# Designing a minibinder against a DUF5329 family protein

The target was a DUF5329 family protein from Algiphilus sp.

Target sequence: MRRLRWGLLALILIVPPSAAAPVEEIRALIEDVAASDCRFYRNGEWHTAEAAAAHLRRKLRIARWMGRSGTAEDFIEQAGSRSSVSGERYRVQCTDEAPRDSADWLRELLRAVRATDDAGAAAR

Starting binder: SERERRFREFKRRIQRELARRLSSGRPFDFSRFEADARRRFEAEFGAGQADRVLPPPSNASDDLYQRQ

This is the structural model for those sequences.
């Protein structure tokens, strides 16, 4: 049987910070991917933002069923960074700018998600 | 407790089934897999308990074939 490296990575269980549940942050992150004006490179092909979001939603569902828990940072590193098939890193291209590493871009989105949560809490 | 152990055993069975399907490389309907796992849990442990243990089901047009 081929090795499932995700199953072996279940030992990477890091208790996350307290603000929002990690799964809610990941869902918000994926919604921002879906709403973006970017295209996403995976395994030799460019995909629409909607296809990239669908891909990440499937990975999130699978990770939860495999019993993985972790931070949104863990999800980006383990599911959003590179193909388990080819080993190639995912890339994103927004507007006419040069493509950049998807994981770095997703970390920027995560900071924005968290900034919105902080603003909402402060407004209360 | 004994119930918690049985829950863990059920989850391990489901996880092994999922791992096998993923390693086959064949596309499959993951929403149907989720629904079937929930139905099997309730058949074994009773109605109304699955929400405490299993991830919520999702209704997803994103169950379509996906490259790994």
């Amino acid at each position: 049987m081929r090795r499932l490296r995700w199953g072996l990575l279940a030992l990477i269980l890091i208790v996350p910070p307290s603000a929002a549940a990690p799964v809610e942050e990941i869902r918000a992150l994926i919604e921002d991917v879906a709403a973006s004006d970017c295209r996403f490179y995976r395994n030799g092909e460019w995909h629409t933002a909607e296809a990239a979001a669908a891909h990440l939603r499937r990975k999130l569902r699978i990770a939860r069923w495999m019993g993985r828990s972790g931070t949104a940072e863990d999800f980006i590193e383990q599911a959003g960074s590179r193909s388990s098939v080819s080993g190639e890193r995912y890339r994103v291209q927004c507007t006419d700018e040069a493509p950049r590493d998807s994981a770095d871009w997703l970390r920027e989105l995560l900071r924005a998600v968290r900034a919105t949560d902080d603003a909402g809490a402060a407004a209360r | 407790s004994e119930r918690e152990r049985r829950f863990r055993e059920f989850k391990r069975r489901i996880q092994r089934e999922l791992a096998r399907r993923l390693s086959s490389g064949r596309p499959f309907d993951f929403s149907r897999f989720e629904a079937d796992a929930r139905r099997r849990f309730e058949a074994e442990f009773g109605a109304g308990q699955a929400d405490r243990v299993l991830p919520p089901p999702s209704n997803a047009s994103d169950d379509l074939y996906q490259r790994q």

All structures and binding effects described here were computed, and none was measured.

## Helix 1 and the target's Trp65 and Met66

The first mutant carried L18V in binder helix 1, where Leu18 lay against the target's Trp65 and Met66. It underperformed the starting design in silico. The complex could not be modelled reliably, perhaps because valine, shorter and branched next to the backbone, filled this hydrophobic patch poorly.

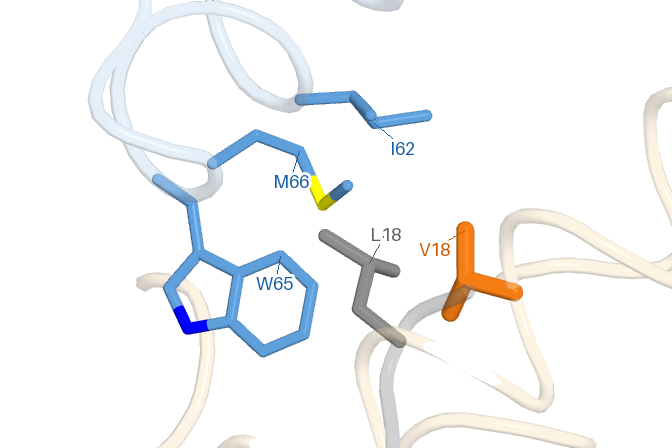
L18V beside target Ile62, Trp65 and Met66, with the old side chain gray, the new one orange and target residues blue. These views use one predicted model apiece and draw its polar contacts as dashes; a bond that most other predictions lack is treated as absent in the text.

Q15L and A19L came next. Binder Gln15 hydrogen-bonded to the backbone of target Trp65 and rested on Met66, which binder Ala19 only grazed. The pair was predicted to diminish binding greatly, and no dependable pose emerged. Leucine's side chain cannot form that hydrogen bond, although either edit could have been responsible.

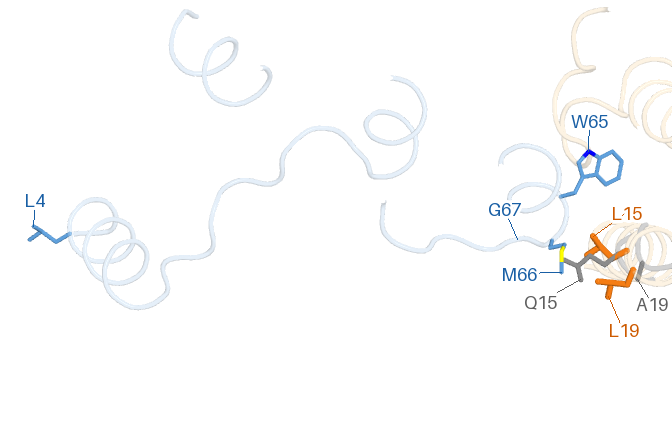
Q15L and A19L near target Trp65, Met66 and Gly67.

## The loop, the helices and the target's Arg61

Another mutant combined A19W, at the fringe of target Met66, with S58D in the binder's loop, where serine touched target Arg61. Predicted binding was essentially unchanged, so the starting design remained the current lead. The binder shifted, and its Asp58 added a salt bridge to the Arg61 contact, while its Trp19 found no lasting partner. A new charge pair evidently did not guarantee a net gain.

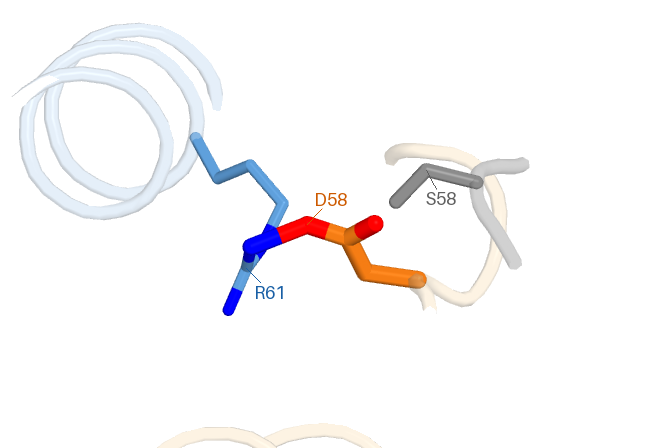
S58D beside target Arg61.

E34R and D62N replaced acidic binder residues. Glu34, in helix 2, hydrogen-bonded to and lay against target Trp65, while Asp62, in the loop, touched target Arg57 and formed a salt bridge with Arg61. In silico, this mutant underperformed the current lead. Its placement was uncertain, but making the binder more positive probably suited this arginine-rich surface badly.

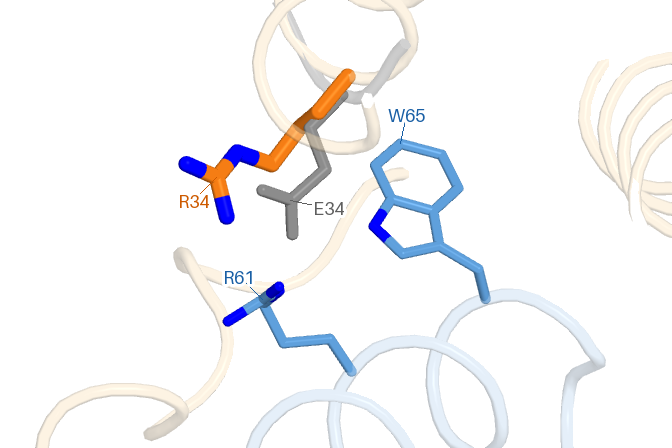
E34R, overlaid on the earlier pose, near target Arg61 and Trp65.

Q15E alone altered the binder glutamine that contacted target Met66 and the Trp65 backbone. The edit was predicted to diminish binding and gave no trustworthy pose. Glutamate has nearly the same shape as glutamine but, when charged, cannot donate a hydrogen bond. This suggested that the amide had been donating to the target's backbone carbonyl.

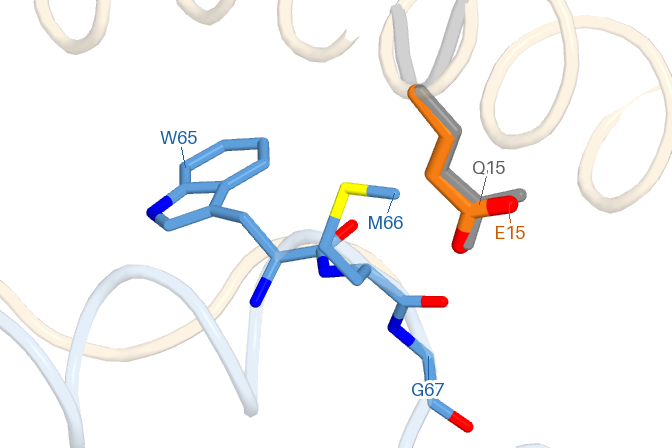
Q15E, overlaid on the earlier pose, near target Trp65, Met66 and Gly67.

F30L was paired with D62E. Phe30, in binder helix 2, sat against target Arg61, Ile62 and Trp65, and binder Asp62 met target Arg57 and Arg61. The mutant outperformed the starting design by a wide margin in silico and became the current lead. In a shifted pose, binder Leu30 nestled against target Arg58, Arg61 and Ile62, while binder Glu62 touched target Ala54 and Arg57. The smaller leucine may have let helix 2 settle better among the arginine stems, but the edits were not tested separately.

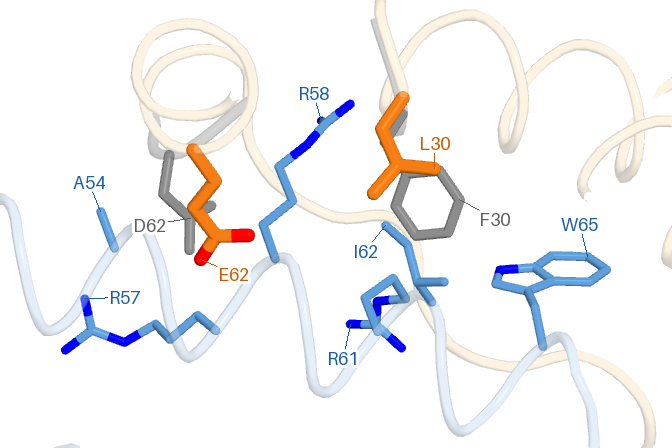
F30L and D62E with target Ala54, Arg57, Arg58, Arg61, Ile62 and Trp65.

F7Y in helix 1 and E44R in helix 2 changed binder residues with no consistent target contact. The mutant roughly matched the current lead in silico and was not kept. Binder Ser58 gained a contact with target Arg61, but neither new side chain engaged the target, which fitted the neutral result.

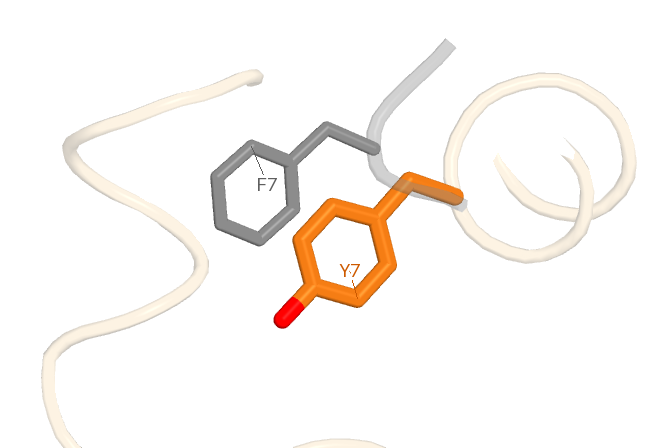
F7Y, with no target residue close enough to be drawn.

E62F and Q66L made the binder's loop more hydrophobic where Glu62 touched target Ala54 and Arg57, and Gln66 touched target Arg58. Together they were predicted to diminish binding. The pose moved, leaving binder Phe62 without a stable contact and Leu66 only brushing target Ala54 and Arg61. Nonpolar side chains may have found little to bury against on this charged surface.

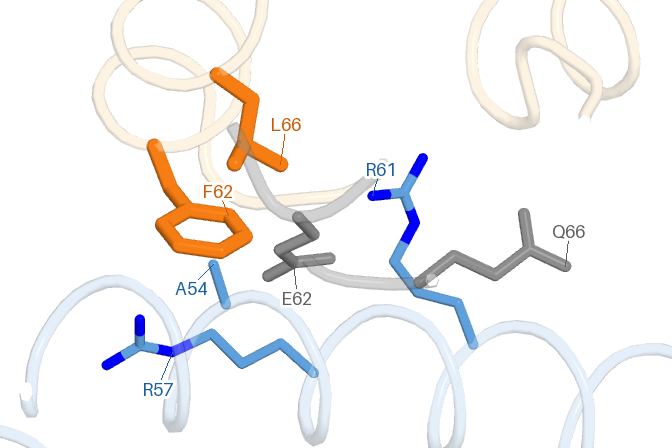
E62F and Q66L near target Ala54, Arg57 and Arg61, with the old binder overlaid on the new pose.

## Hydrogen bonds around the target's Trp65

The next mutant carried Q15Y and E34Q. Binder Gln15 still contacted target Met66 and the Trp65 backbone, while binder Glu34 now lay against both Trp65 and Arg61, hydrogen-bonding to the former and forming a salt bridge with the latter. The mutant underperformed severely in silico and could not be placed with confidence. Tyrosine probably could not reproduce the amide's geometry, and glutamine lacked the charge for the salt bridge; their shares were unresolved.

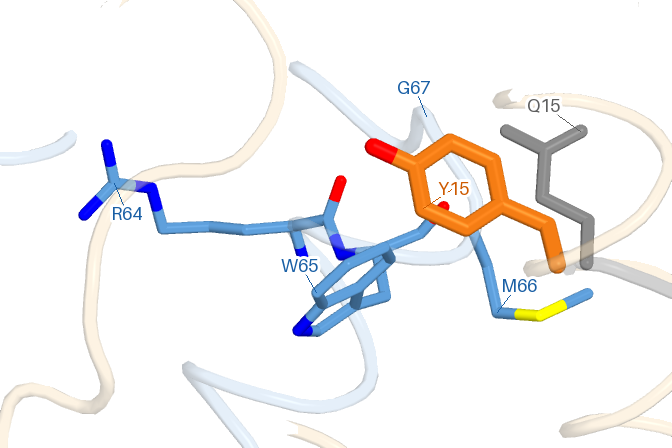
Q15Y, overlaid on the earlier pose, near target Arg64, Trp65, Met66 and Gly67.

Q15F put a ring in place of the binder amide bonded to the target's Trp65 backbone. A large drop in binding was predicted, with no reliable pose. Because this edit stood alone, it suggested that aromatic bulk beside target Met66 could not substitute for the hydrogen bond.

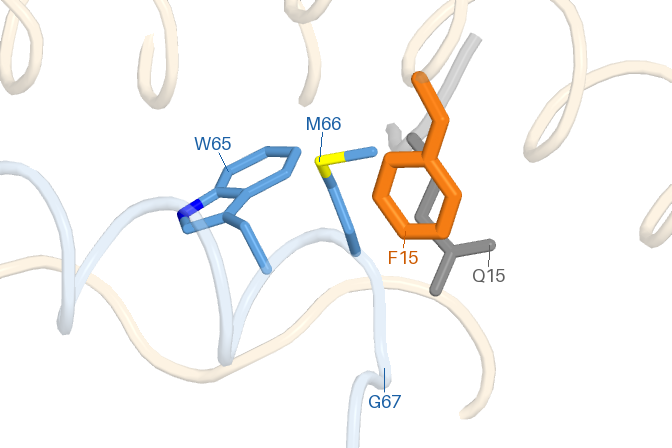
Q15F near target Trp65, Met66 and Gly67.

E34Q, at the binder's link to target Arg61 and Trp65, was then combined with P56I. Binder Pro56, in the loop, rested on target Arg61 and hydrogen-bonded to it through its own backbone. In silico, the mutant greatly underperformed the current lead, and its binding mode was unresolved. The lost charge may have mattered, as may the loss of proline's hold on the loop's shape.

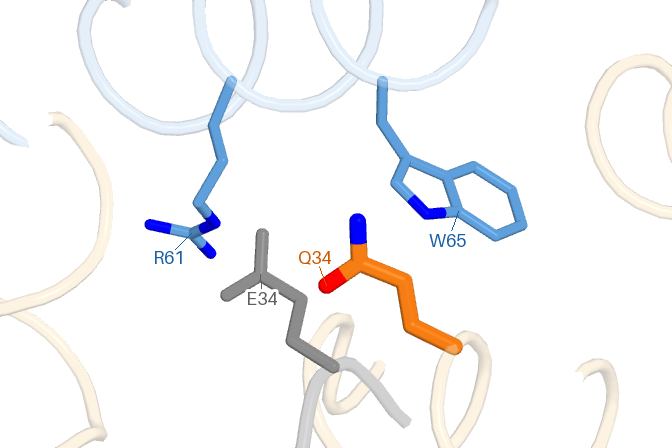
E34Q beside target Arg61 and Trp65.

Q15M with E34Q changed the binder side chains that hydrogen-bonded to target Trp65. This combination was predicted to diminish binding sharply and yielded no credible pose. Methionine is flexible like glutamine but offers no donor, and the salt bridge to target Arg61 would also have been lost. Since E34Q always had a companion edit, its own cost remained unknown.

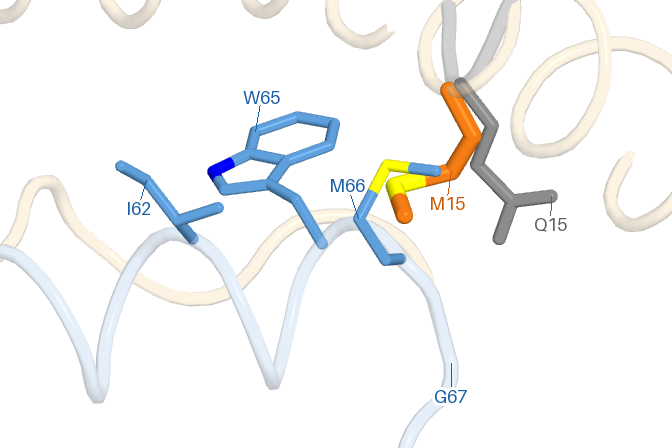
Q15M, overlaid on the earlier pose, near target Ile62, Trp65, Met66 and Gly67.

## Helix 2 and the periphery

L30V and A37M both lay in binder helix 2, where Leu30 contacted target Arg58, Arg61 and Ile62, and Ala37 sat against target Trp65. The mutant underperformed heavily in silico, without a well-defined pose. Valine may have been too short, methionine may have crowded the tryptophan, or both.

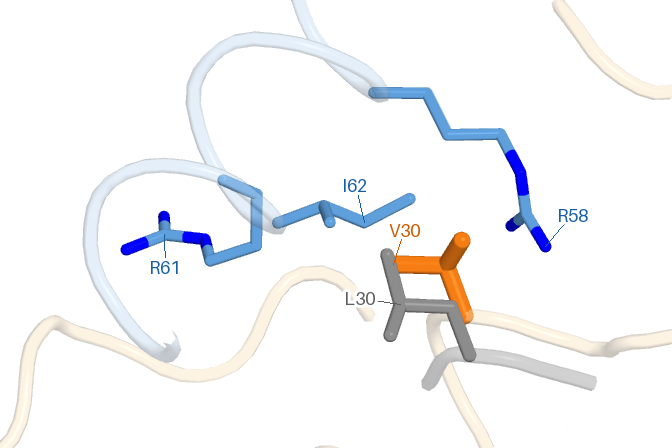
L30V, overlaid on the earlier pose, near target Arg58, Arg61 and Ile62.

S23R in helix 1 and S61P in the loop replaced binder serines that had no regular target partner. The edits were predicted to boost binding, and this mutant became the current lead. Neither new residue held a target contact, but binder Asp63 gained a salt bridge with target Arg61, and binder Tyr65 settled against target Arg58 and Ile62. Proline may have stiffened the loop in a useful shape, though a contribution from S23R could not be excluded.

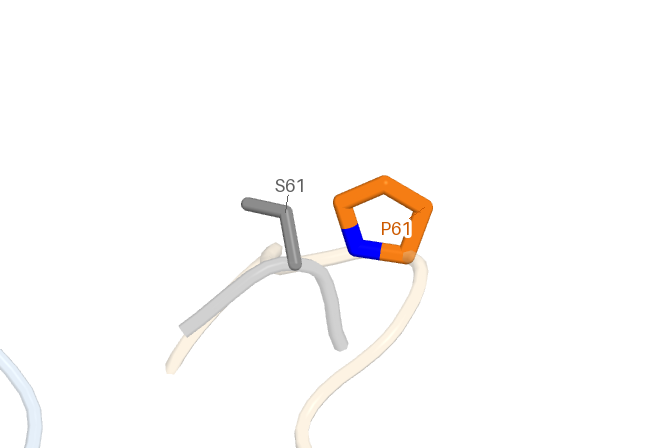
S61P, with the old binder overlaid on the new pose and no target residue close enough to be drawn.

E44R returned on its own, at a binder position still clear of the target. It outperformed the current lead in silico and was carried forward. Binder Arg44 did not engage the target either. Elsewhere, the backbone of binder Gln68 gained a hydrogen bond to target Ser83, while binder Pro56 lost target Arg64, and binder Arg67 and Gln68 lost hydrogen bonds to target Ser84. These contacts did not explain the gain, which had not appeared alongside F7Y in the earlier background.

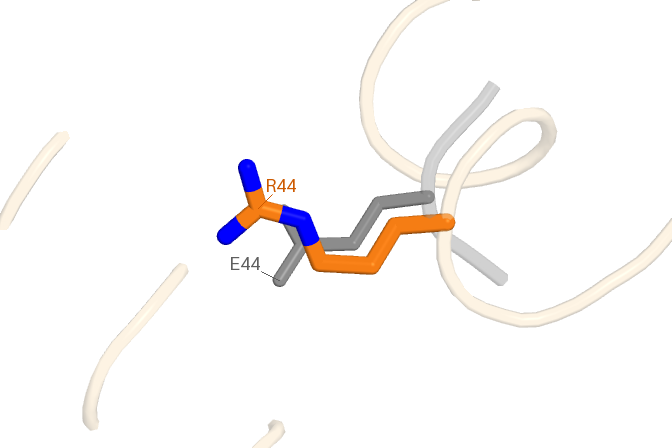
E44R, with no target residue close enough to be drawn.

## Packing along the target's Arg58 to Met66

L18I and P55V changed binder Leu18, which lay on target Trp65 and Met66, and the loop's Pro55, which lay on target Arg64 and Trp65. The pair was predicted to diminish binding substantially, and the pose was indeterminate. Like valine, isoleucine branches next to the backbone, so position 18 may have needed leucine's particular shape. Removing the proline could also have loosened the loop.

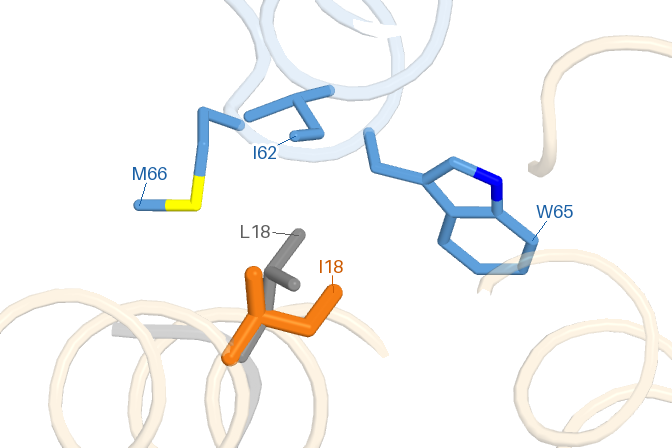
L18I, overlaid on the earlier pose, near target Ile62, Trp65 and Met66.

L30V was next paired with R67K. Binder Leu30 spanned target Arg58, Arg61 and Ile62, whereas the loop's Arg67 only skimmed target Ser84 and Val85. The mutant underperformed by a large margin in silico. Binder Val30 reached only target Arg61, and binder Lys67 grazed target Arg42. Binder Asp63 and Tyr65 let go of target Arg58, and binder Gln68 lost its hydrogen bond to Arg42. Valine's short reach was a plausible cause, though it was never isolated.

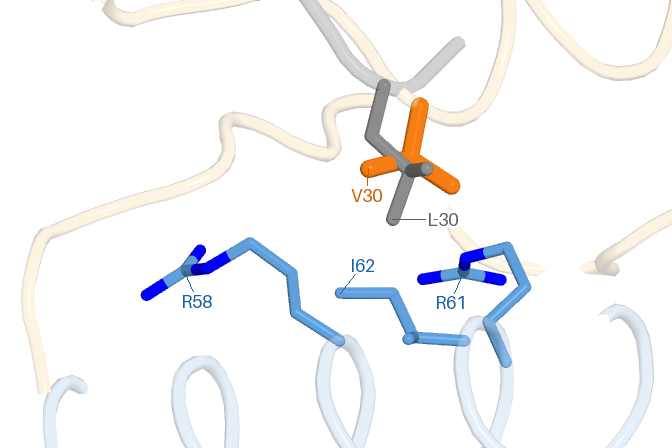
L30V beside target Arg58, Arg61 and Ile62.

E34A and L64F replaced binder Glu34, which bridged target Arg61 and Trp65, and the loop's Leu64, whose backbone hydrogen-bonded to target Arg58. They were predicted to diminish binding greatly. In a displaced pose, binder Ala34 still touched target Trp65 but made no polar bonds, and binder Phe64 had no persistent contact. Binder Asp63 lost target Arg58, and binder Tyr65 lost both Arg58 and Ile62. Either the missing carboxylate or the bulkier ring could have unseated the loop.

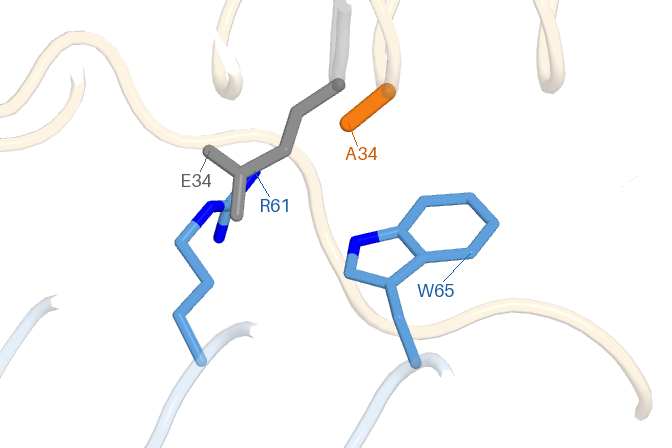
E34A beside target Arg61 and Trp65.

## What this target wants from a binder

The best design carried S23R, F30L, E44R, S61P and D62E. It far outperformed the starting design in silico, and its interface was modelled with confidence.

Final binder: SERERRFREFKRRIQRELARRLRSGRPFDLSRFEADARRRFEARFGAGQADRVLPPPSNAPEDLYQRQ

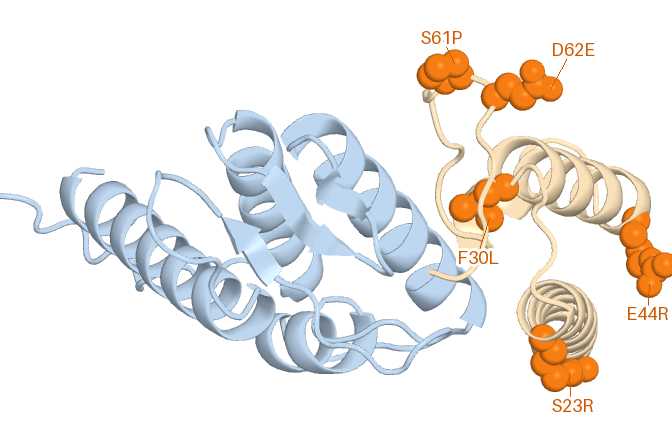
The final complex, with the target pale blue, the binder pale orange and side chains that differ from the start as orange spheres.

The predictions favored enclosing target Trp65 with the binder's nonpolar Ile14, Leu18, Ala37, Leu54 and Pro55, and covering target Ile62 with binder Leu22, Leu30 and Tyr65. Single edits supported leucine at binder position 18 and glutamine, a hydrogen-bond donor, at 15. Paired edits pointed, less directly, to leucine at 30 and glutamate at 34.

The target's arginines were best met by acidic and polar groups. Binder Ser31, Glu34 and Asp63 engaged target Arg61, while Asp63 and the Leu64 backbone held target Arg58. At the edge, binder Gln68 reached target Arg42 and Ser83. Positions without direct contacts also mattered, possibly by shaping the loop.

The predictions disfavored replacing binder Gln15, placing valine or isoleucine at 18 or valine at 30, removing the charge at 34, and adding hydrophobic bulk at 62, 64 or 66. They also disfavored losing binder Pro55 or Pro56, or enlarging Ala37. Apart from L18V, Q15E and Q15F, these cautions rested on combined edits.